User: The target is the UPF0102 protein EBY01_01215 from an Actinomycetota bacterium.

Target sequence: MPQFLHHHPLVAKSDKAALLGILGEQLAESYLTHRHYRVIERNWRGVHGEIDLVVTAPDGELVIVEVKARSSGRFGDAIEAIDAEKMRRLHLLARQWCIEHAIRMEYRIDVITLDNFSLPKISHRVGLKS

Starting antibody Fv, numbered sequentially along each chain: VH: QVQLQESGPGLVAPSQSLSITCTVSGFSLSNYAVNWVRQPPGKGLEWLGMINLFGQTYYNSALKSRLSISKDNSKSQVFLKMNSLHTDDTARYYCARLGTSQSSYWGQGTTLTVSS VL: DIVLTQSPASLSASVGETVTITCRASGNIEGFLAWYQQKQGKSPQLLVYYAKYLVDGVPSRFSGSGSGTQYSLKINSLQPDDFGSYYCQHFYDPPYTFGGGTKLEIK

Predicted structure:
Amino acid sequence: MPQFLHHHPLVAKSDKAALLGILGEQLAESYLTHRHYRVIERNWRGVHGEIDLVVTAPDGELVIVEVKARSSGRFGDAIEAIDAEKMRRLHLLARQWCIEHAIRMEYRIDVITLDNFSLPKISHRVGLKS
Amino acid sequence: QVQLQESGPGLVAPSQSLSITCTVSGFSLSNYAVNWVRQPPGKGLEWLGMINLFGQTYYNSALKSRLSISKDNSKSQVFLKMNSLHTDDTARYYCARLGTSQSSYWGQGTTLTVSS
Amino acid sequence: DIVLTQSPASLSASVGETVTITCRASGNIEGFLAWYQQKQGKSPQLLVYYAKYLVDGVPSRFSGSGSGTQYSLKINSLQPDDFGSYYCQHFYDPPYTFGGGTKLEIK
């Protein structure tokens, strides 16, 4: 068993993307908790998709967090962008989560972008407009 | 596994107060709202109120002046209080984790009889 | 407050029949509606969430539909286990009111 793991270092493209996604979410969570955000929900599934993280900011504001992990600079701008359709789905998901939890306070949407190449860089975009 | 269990007095005299405790397990009260619902004998379901994960409360508008909901997250308990009881308050009282998502969880309910 | 008007209040039907229960909201609830089944002496059980999605394990002969202010629960090919009471409830804004209920009885 261990010998097979040592001799098969190649990770399939789909497996690499999945691993980068997991690492991205973990790193985003660590980034946020070090800045005194509190995690409420992880990977919440609604009818319109999934919310990566639901947190409260240090001031108590409710924040819906989308995590974007870049695999390489080749796709950086396209991967970092959140198009209007994705923003619409995030708002639908945020609304569903709030209604399901009987929350009437306003929320904001943040995006955390991570470059996981060899020296991870974190970009935290706060309060994206609809 | 998610469970909710109600504990209450069973029999109370008119004009007195009701206190019911909901003990939850399998989930955190800091992550989910809990609702209170009652059902008089032979009648339909009536939503009484709820407390959300932040401790905000919402009440049935007709009953709001008599209702109080609170919780203790560390004890996994939600409390329902109702003042100025009348015989029409005779019902089975449920606590429940409700929502528009894939599941709902109800306690077995506890019966309150208001009688002199 | 949003009021849910459920109809009919009671219904007699035979095994094998198809029935439809309606729930009308006094204002737009945007699909934030659930359907419950309650057997005598038991707690309610969720059948349908967000107006049209079946809970896992609910038979496909149940279907929910509707939008805005008009919602329906349809039960095709009734089985003996389907008799009981049915309730709609909305989750648009508190108060999260219930419909008045529909008692489905075997003929």
């Amino acid at each position: 068993m261990p010998q097979f793991l040592h001799h098969h270092p190649l990770v399939a493209k789909s497996d690499k993307a999945a691993l980068l996604g997991i690492l991205g979410e973990q790193l985003a969570e660590s980034y946020l908790t070090h800045r005194h955000y509190r995690v409420i929900e992880r990977n919440w599934r609604g009818v319109h998709g999934e919310i990566d993280l639901v947190v409260t900011a240090p001031d108590g504001e409710l924040v819906i967090v989308e995590v974007k992990a870049r695999s390489s600079g080749r796709f950086g701008d396209a991967i970092e962008a959140i198009d209007a359709e994705k923003m619409r789905r995030l708002h639908l998901l945020a609304r569903q989560w709030c209604i399901e939890h009987a929350i009437r306070m306003e929320y904001r949407i943040d995006v955390i972008t991570l470059d996981n190449f060899s020296l991870p860089k974190i970009s935290h975009r706060v309060g994206l407009k609809s | 596994q998610v469970q909710l269990q109600e504990s209450g007095p069973g029999l109370v005299a008119p004009s007195q107060s009701l206190s019911i405790t909901c003990t939850v397990s399998g989930f955190s009260l800091s992550n989910y709202a809990v609702n209170w619902v009652r059902q008089p004998p032979g009648k339909g379901l009536e939503w009484l109120g709820m407390i959300n994960l932040f401790g905000q409360t919402y009440y049935n508008s007709a009953l709001k002046s008599r209702l109080s909901i609170s919780k203790d997250n560390s004890k996994s308990q939600v409390f329902l209080k109702m003042n100025s009881l009348h015989t029409d308050d005779t019902a089975r009282y449920y606590c429940a984790r409700l929502g528009t998502s894939q599941s709902s969880y109800w306690g077995q309910g506890t019966t309150l009889t208001v009688s002199s | 407050d949003i009021v849910l008007t459920q109809s009919p209040a009671s219904l007699s039907a035979s095994v094998g029949e198809t029935v439809t229960i309606t729930c009308r909201a006094s204002g737009n609830i945007e699909g934030f509606l659930a359907w419950y089944q309650q057997k005598q002496g038991k707690s309610p059980q969720l059948l349908v969430y967000y107006a049209k999605y079946l809970v896992d394990g609910v038979p496909s002969r149940f279907s929910g539909s509707g939008s805005g202010t008009q919602y329906s629960l349809k039960i095709n090919s009734l089985q003996p286990d389907d008799f009981g009471s049915y309730y709609c409830q909305h989750f648009y804004d508190p108060p999260y009111t219930f419909g008045g209920g529909t008692k489905l009885e075997i003929k």

Reply: All structures and binding changes described here are computed, and none is confirmed by measurement.

User: Does the mutant VH Leu53→Asn/VL Tyr53→His gain or lose affinity compared with the starting design?

Reply: VH Leu53, in CDR-H2, rests against target Ile40, His101 and Ile103, and VL Tyr53, in CDR-L2, against target Val47. The mutant is predicted to lose a great deal of affinity, so the start remains the running best. No reliable binding pose emerges. Polar asparagine probably suits the greasy patch around VH position 53 poorly, though either replacement could contribute.

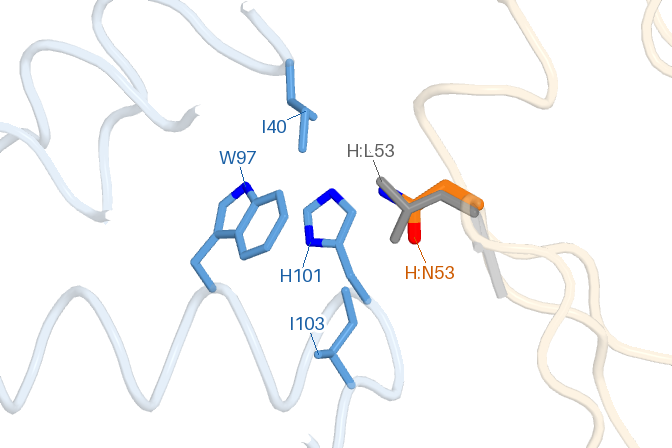
VH Leu53→Asn is overlaid on the earlier pose near target Ile40, Trp97, His101 and Ile103, with the old side chain gray, the new one orange and target residues blue. These views use one predicted model apiece and draw its polar contacts as dashes; some don't hold up in repeat predictions, and the text doesn't count them.

User: Does VL Tyr53→Asn/VL Tyr92→Leu give the target a stronger partner than the running best?

Reply: VL Tyr53 leans on target Val47, while VL Tyr92, in CDR-L3, grazes target Arg95 and Ile99. The prediction is an equivalent partner, and neither replacement is kept. Asparagine only brushes Val47, and leucine retains the faint contacts, suggesting that neither ring is essential.

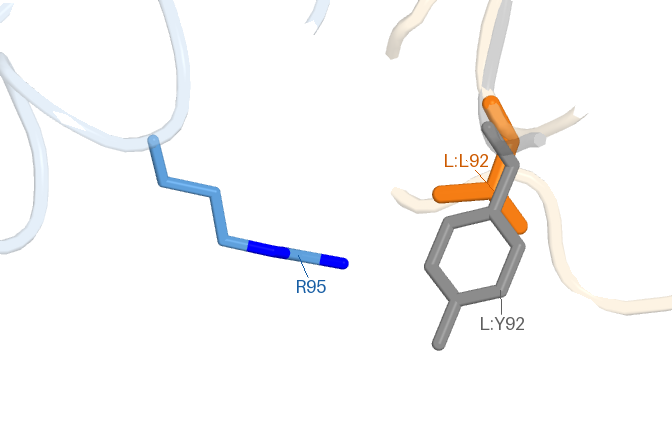
VL Tyr92→Leu is shown beside target Arg95.

User: What is your verdict on VH Tyr32→Phe/VH Leu53→Pro: a help, a hindrance or neither?

Reply: VH Tyr32, in CDR-H1, skims target Glu41 and His101, while VH Leu53 covers target Ile40, His101 and Ile103. The pair is a large predicted hindrance and is dropped. The mutant cannot be placed on the target with confidence. Proline may distort the loop and remove leucine's packing, but its effect is not isolated.

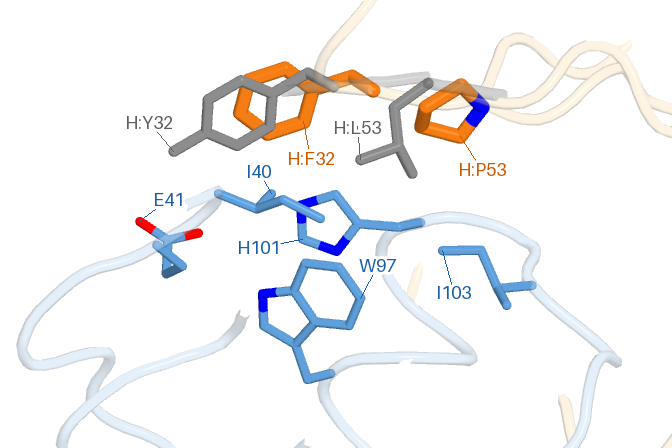
VH Tyr32→Phe/VH Leu53→Pro is shown with target Ile40, Glu41, His101 and Ile103.

User: Characterise the binding outcome of VH Ser101→Asp/VL Tyr53→Lys.

Reply: VH Ser101, in CDR-H3, hydrogen-bonds to target Glu100, and VL Tyr53 contacts target Val47. Predicted binding is impaired, so the running best stands. Neither new residue holds a lasting contact. Aspartate is probably repelled by Glu100, and lysine may be a poor neighbour for nonpolar Val47.

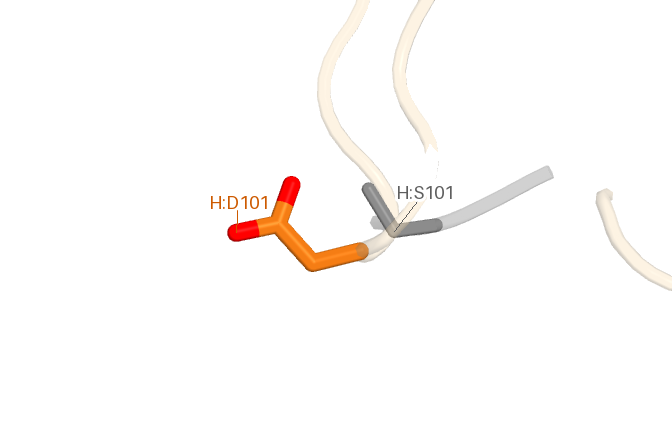
VH Ser101→Asp is shown with the earlier binder overlaid on the new pose.

User: Is VH Leu98→Tyr/VL Tyr50→Leu harmful or helpful to the complex?

Reply: VH Leu98, in CDR-H3, just reaches target Glu100, and VL Tyr50, in CDR-L2, sits against target Val47. The pair is predicted to be harmful and is set aside. The new tyrosine still only grazes Glu100, while the leucine meets target Val47 and Gln96. VH Thr100 picks up target Ile99, but VH Tyr58 loses target Ala102 and VL Phe32 loses Gln96. The altered bulk may shift the fit unfavourably.

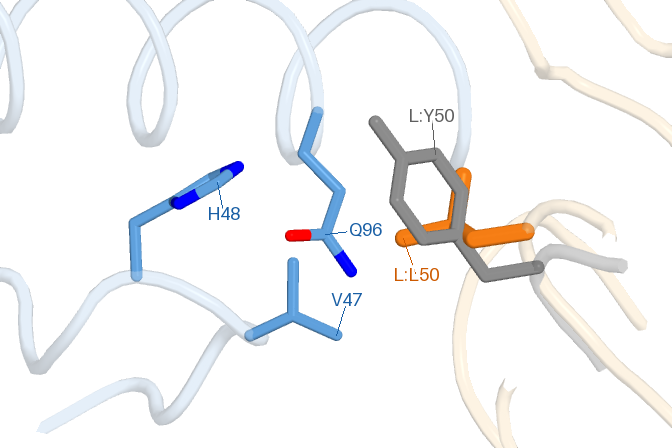
VL Tyr50→Leu is shown with target Val47, His48 and Gln96.

User: Does VH Leu53→Ile gain or lose affinity?

Reply: The leucine touches target Ile40, His101 and Ile103. Predicted affinity is conserved, and leucine stays. Isoleucine gives up His101 but holds the other contacts. Set beside the asparagine and proline mutants, this suggests that the patch favours a branched hydrophobic side chain.

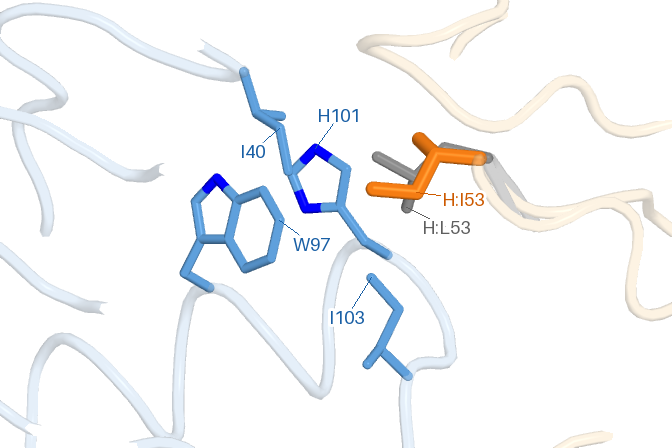
VH Leu53→Ile is shown among target Ile40, Trp97, His101 and Ile103.

User: Does VH Gly99→Leu/VH Gln102→Arg make a stronger partner?

Reply: In CDR-H3, VH Gly99 scarcely touches target Glu100, and VH Gln102 has no stable contact. The prediction is a stronger partner, which becomes the running best. Leucine packs against Glu100, while arginine lies near target Arg45 despite their like charges.

VH Ser101 moves its hydrogen bond from Glu100 to target Trp44, and VL Tyr50 now bonds to Glu100. VL Phe32 trades target Gln96 for Arg95, and VH Tyr58 leaves target Ala102. Filling the space beside Glu100 plausibly helps, but neither replacement can be credited alone.

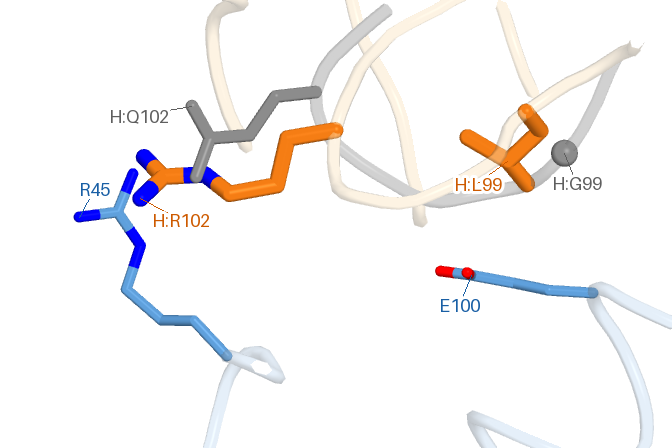
VH Gly99→Leu/VH Gln102→Arg is shown with target Arg45 and Glu100.

User: Is VL Phe32→Tyr a help, a hindrance or neither?

Reply: This CDR-L1 ring lies against target Arg95 and Ile99. The replacement is predicted to be neither, and is not kept. Tyrosine retains Ile99 and hydrogen-bonds to Arg95, a bond that may only repay the cost of displacing water.

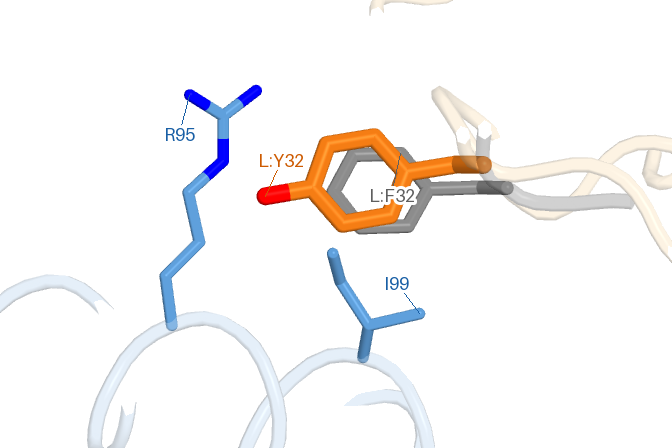
VL Phe32→Tyr is shown beside target Arg95 and Ile99.

User: Characterise the binding outcome of VL Phe32→Leu.

Reply: The phenylalanine again starts against target Arg95 and Ile99. Computed binding is essentially unchanged, so the running best stands. Leucine keeps only Ile99, VL Pro94 gains target Arg104, and VH Ser101 loses its bond to target Trp44. Phenylalanine, tyrosine and leucine all cover Ile99, which seems to be this position's main job.

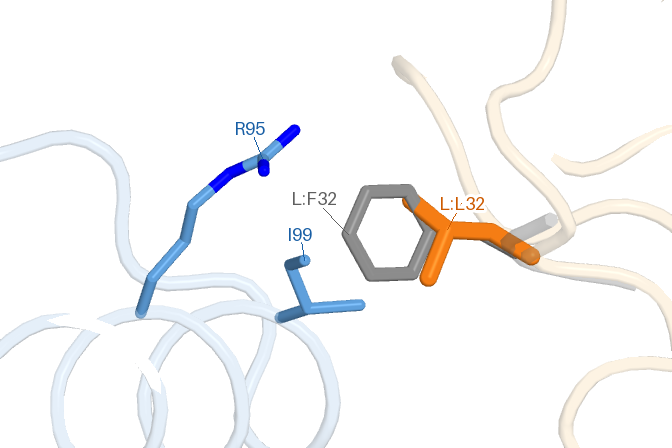
VL Phe32→Leu is shown beside target Arg95 and Ile99.

User: Is VH Phe54→Arg/VL Tyr92→Asp harmful or helpful?

Reply: VH Phe54, in CDR-H2, nestles against target Thr56, Ile103 and Met105, while VL Tyr92 brushes target Arg95. The pair is predicted to be very harmful and is discarded. Arginine keeps Met105 and hydrogen-bonds to the backbone of target Gly60, but leaves Thr56 and Ile103. Aspartate finds no steady partner, and VH Tyr58 loses target Arg104. Putting a charge on a largely hydrophobic patch is the likeliest cause, although the aspartate may contribute.

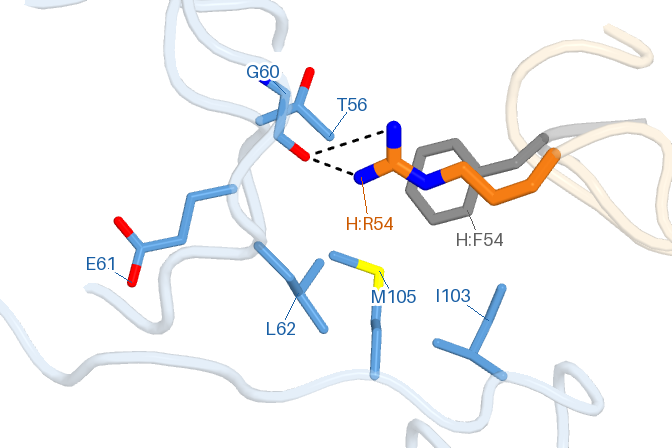
VH Phe54→Arg is shown with target Thr56, Gly60, Ile103 and Met105.

User: Does VH Leu99→Thr/VL Tyr53→His gain or lose affinity?

Reply: VH Leu99 presses on target Glu100, and VL Tyr53 on target Val47. The mutant is expected to lose affinity, so both stay. Threonine hydrogen-bonds to Glu100 and histidine keeps Val47, but the bonds from VL Tyr50 to Glu100 and VH Ser101 to target Trp44 disappear. VL Phe32 returns from target Arg95 to Gln96. Leucine's bulk may support those bonds, though a cost from histidine cannot be excluded.

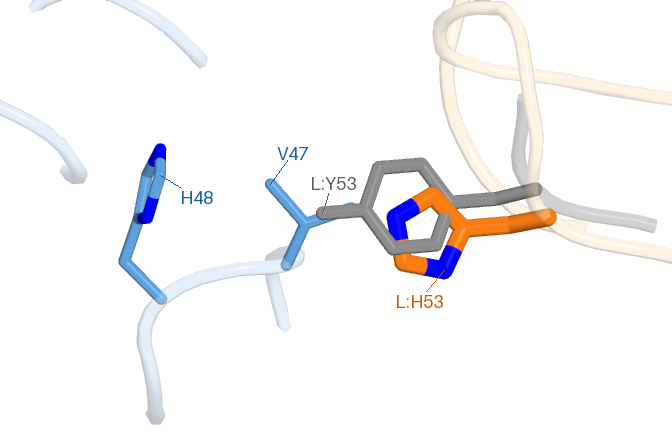
VL Tyr53→His is shown beside target Val47 and His48.

User: Does VH Asn52→Glu/VL Gly31→Ile make a stronger partner?

Reply: VH Asn52, in CDR-H2, hydrogen-bonds to the backbone of target Ala102, while VL Gly31, in CDR-L1, has no consistent contact. The mutant is a stronger partner in the prediction and becomes the running best. Glutamate trades that bond for packing against target Ile103, and the new isoleucine makes no lasting contact. VL Phe32 loses target Arg95, and VL Tyr50 loses target Gln96. These contacts do not explain the gain.

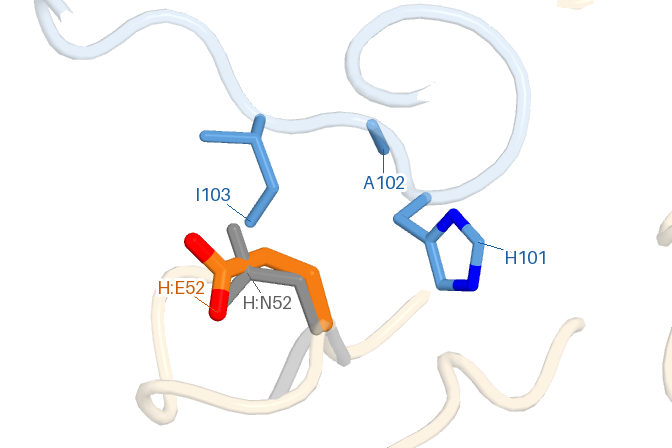
VH Asn52→Glu is shown with target His101, Ala102 and Ile103.

User: What is your verdict on VL Tyr50→Phe?

Reply: The tyrosine lies against target Val47 and Glu100 and hydrogen-bonds to the latter. The replacement is a predicted hindrance, so tyrosine stays. Phenylalanine touches target Val47 and Gln96 but loses Glu100. VH Tyr32 gains target His101 and VL Pro94 gains target Arg104, yet the bonds from VH Ser101 to target Trp44 and VL Tyr96 to target Ile99 break. Only a hydroxyl is removed, so its bond to Glu100 probably steadies this region.

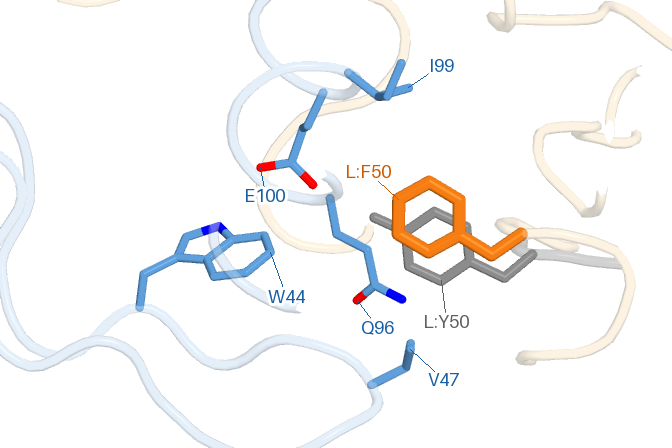
VL Tyr50→Phe is shown with target Trp44, Val47, Gln96, Ile99 and Glu100.

User: Characterise the binding outcome of VH Ser30→Asp/VL Glu30→Phe.

Reply: VH Ser30, in CDR-H1, hydrogen-bonds through its backbone to target Arg38, and VL Glu30, in CDR-L1, forms a salt bridge with target Arg95. Modelled binding is impaired, and neither replacement is kept. Aspartate preserves the backbone bond, but phenylalanine has no stable contact. VH Thr100 gains packing on target Glu100 as VL Tyr50 loses it, and VH Ser101 releases target Trp44. The missing salt bridge is a likely cause, though it is not isolated.

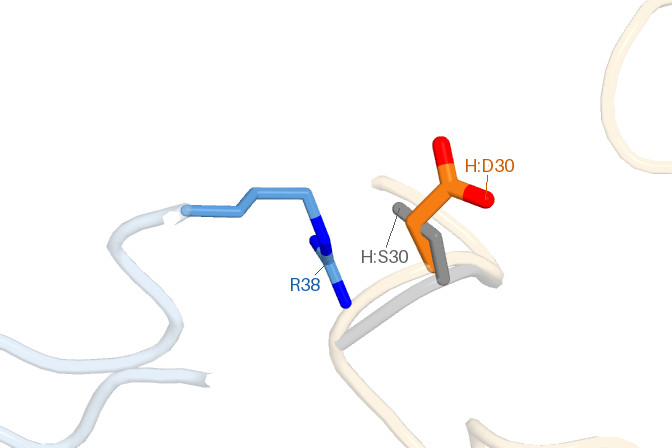
VH Ser30→Asp is shown beside target Arg38.

User: Is VL Tyr96→Arg harmful or helpful?

Reply: This CDR-L3 tyrosine hydrogen-bonds to the backbone of target Ile99 and touches target Ala102. The replacement is predicted to be helpful and joins the running best. Arginine bonds to the backbones of target Ile99 and Glu100, while VH Leu53 gains packing on target His101 and VL Phe91 on Ile99. Ile99 and Glu100 lie near the end of a helix, where exposed carbonyls probably welcome a positively charged hydrogen-bond donor.

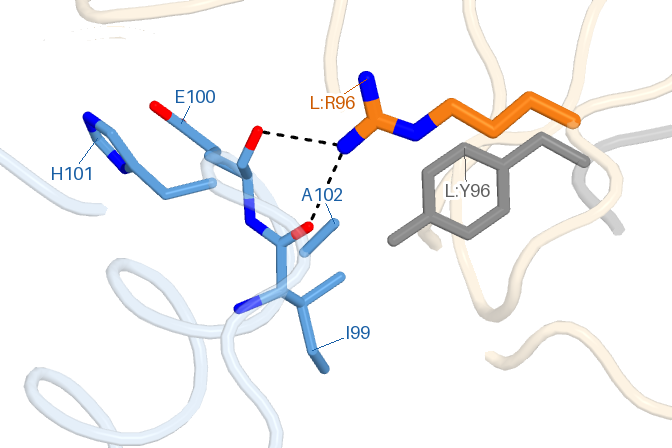
VL Tyr96→Arg is shown with target Ile99, Glu100, His101 and Ala102.

User: Which design is best overall?

Reply: It carries VH Asn52→Glu/VH Gly99→Leu/VH Gln102→Arg/VL Gly31→Ile/VL Tyr96→Arg. It is predicted to bind far better than the start, with a confidently modelled interface.

Its sequence is: VH: QVQLQESGPGLVAPSQSLSITCTVSGFSLSNYAVNWVRQPPGKGLEWLGMIELFGQTYYNSALKSRLSISKDNSKSQVFLKMNSLHTDDTARYYCARLLTSRSSYWGQGTTLTVSS VL: DIVLTQSPASLSASVGETVTITCRASGNIEIFLAWYQQKQGKSPQLLVYYAKYLVDGVPSRFSGSGSGTQYSLKINSLQPDDFGSYYCQHFYDPPRTFGGGTKLEIK

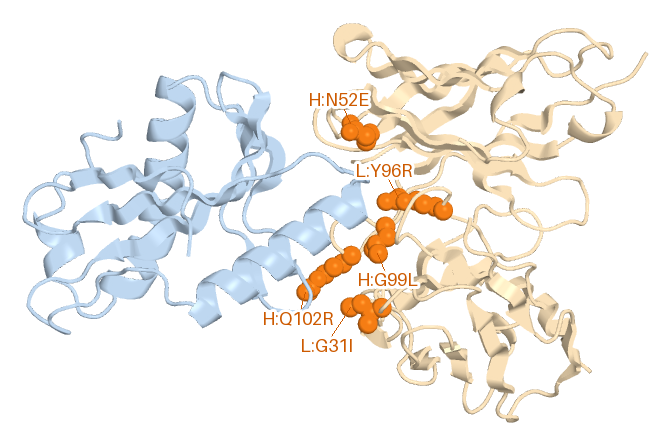
The whole complex shows the target in pale blue and the binder in pale orange, with side chains that differ from the start as orange spheres.

User: What does this target want from a binder?

Reply: The predictions favour hydrophobic cover over target Ile40, Ile103 and Met105, from leucine or isoleucine at VH position 53 and phenylalanine at VH position 54. Around target Ile99 and Glu100, they favour hydrogen-bond donors: single replacements support both VL Arg96 and the hydroxyl of VL Tyr50. VL position 32 covers Ile99 about equally well with phenylalanine, tyrosine or leucine.

Paired replacements suggest, less firmly, keeping the bulk of VH Leu99 beside target Glu100 and the charge of VL Glu30 opposite target Arg95. VH Glu52, VH Arg102 and VL Ile31 accompany predicted gains, but their separate worth is unknown.

The predictions argue against asparagine or proline at VH position 53, arginine at VH position 54, and an acid at VH position 101 near target Glu100, although each appears only alongside another replacement.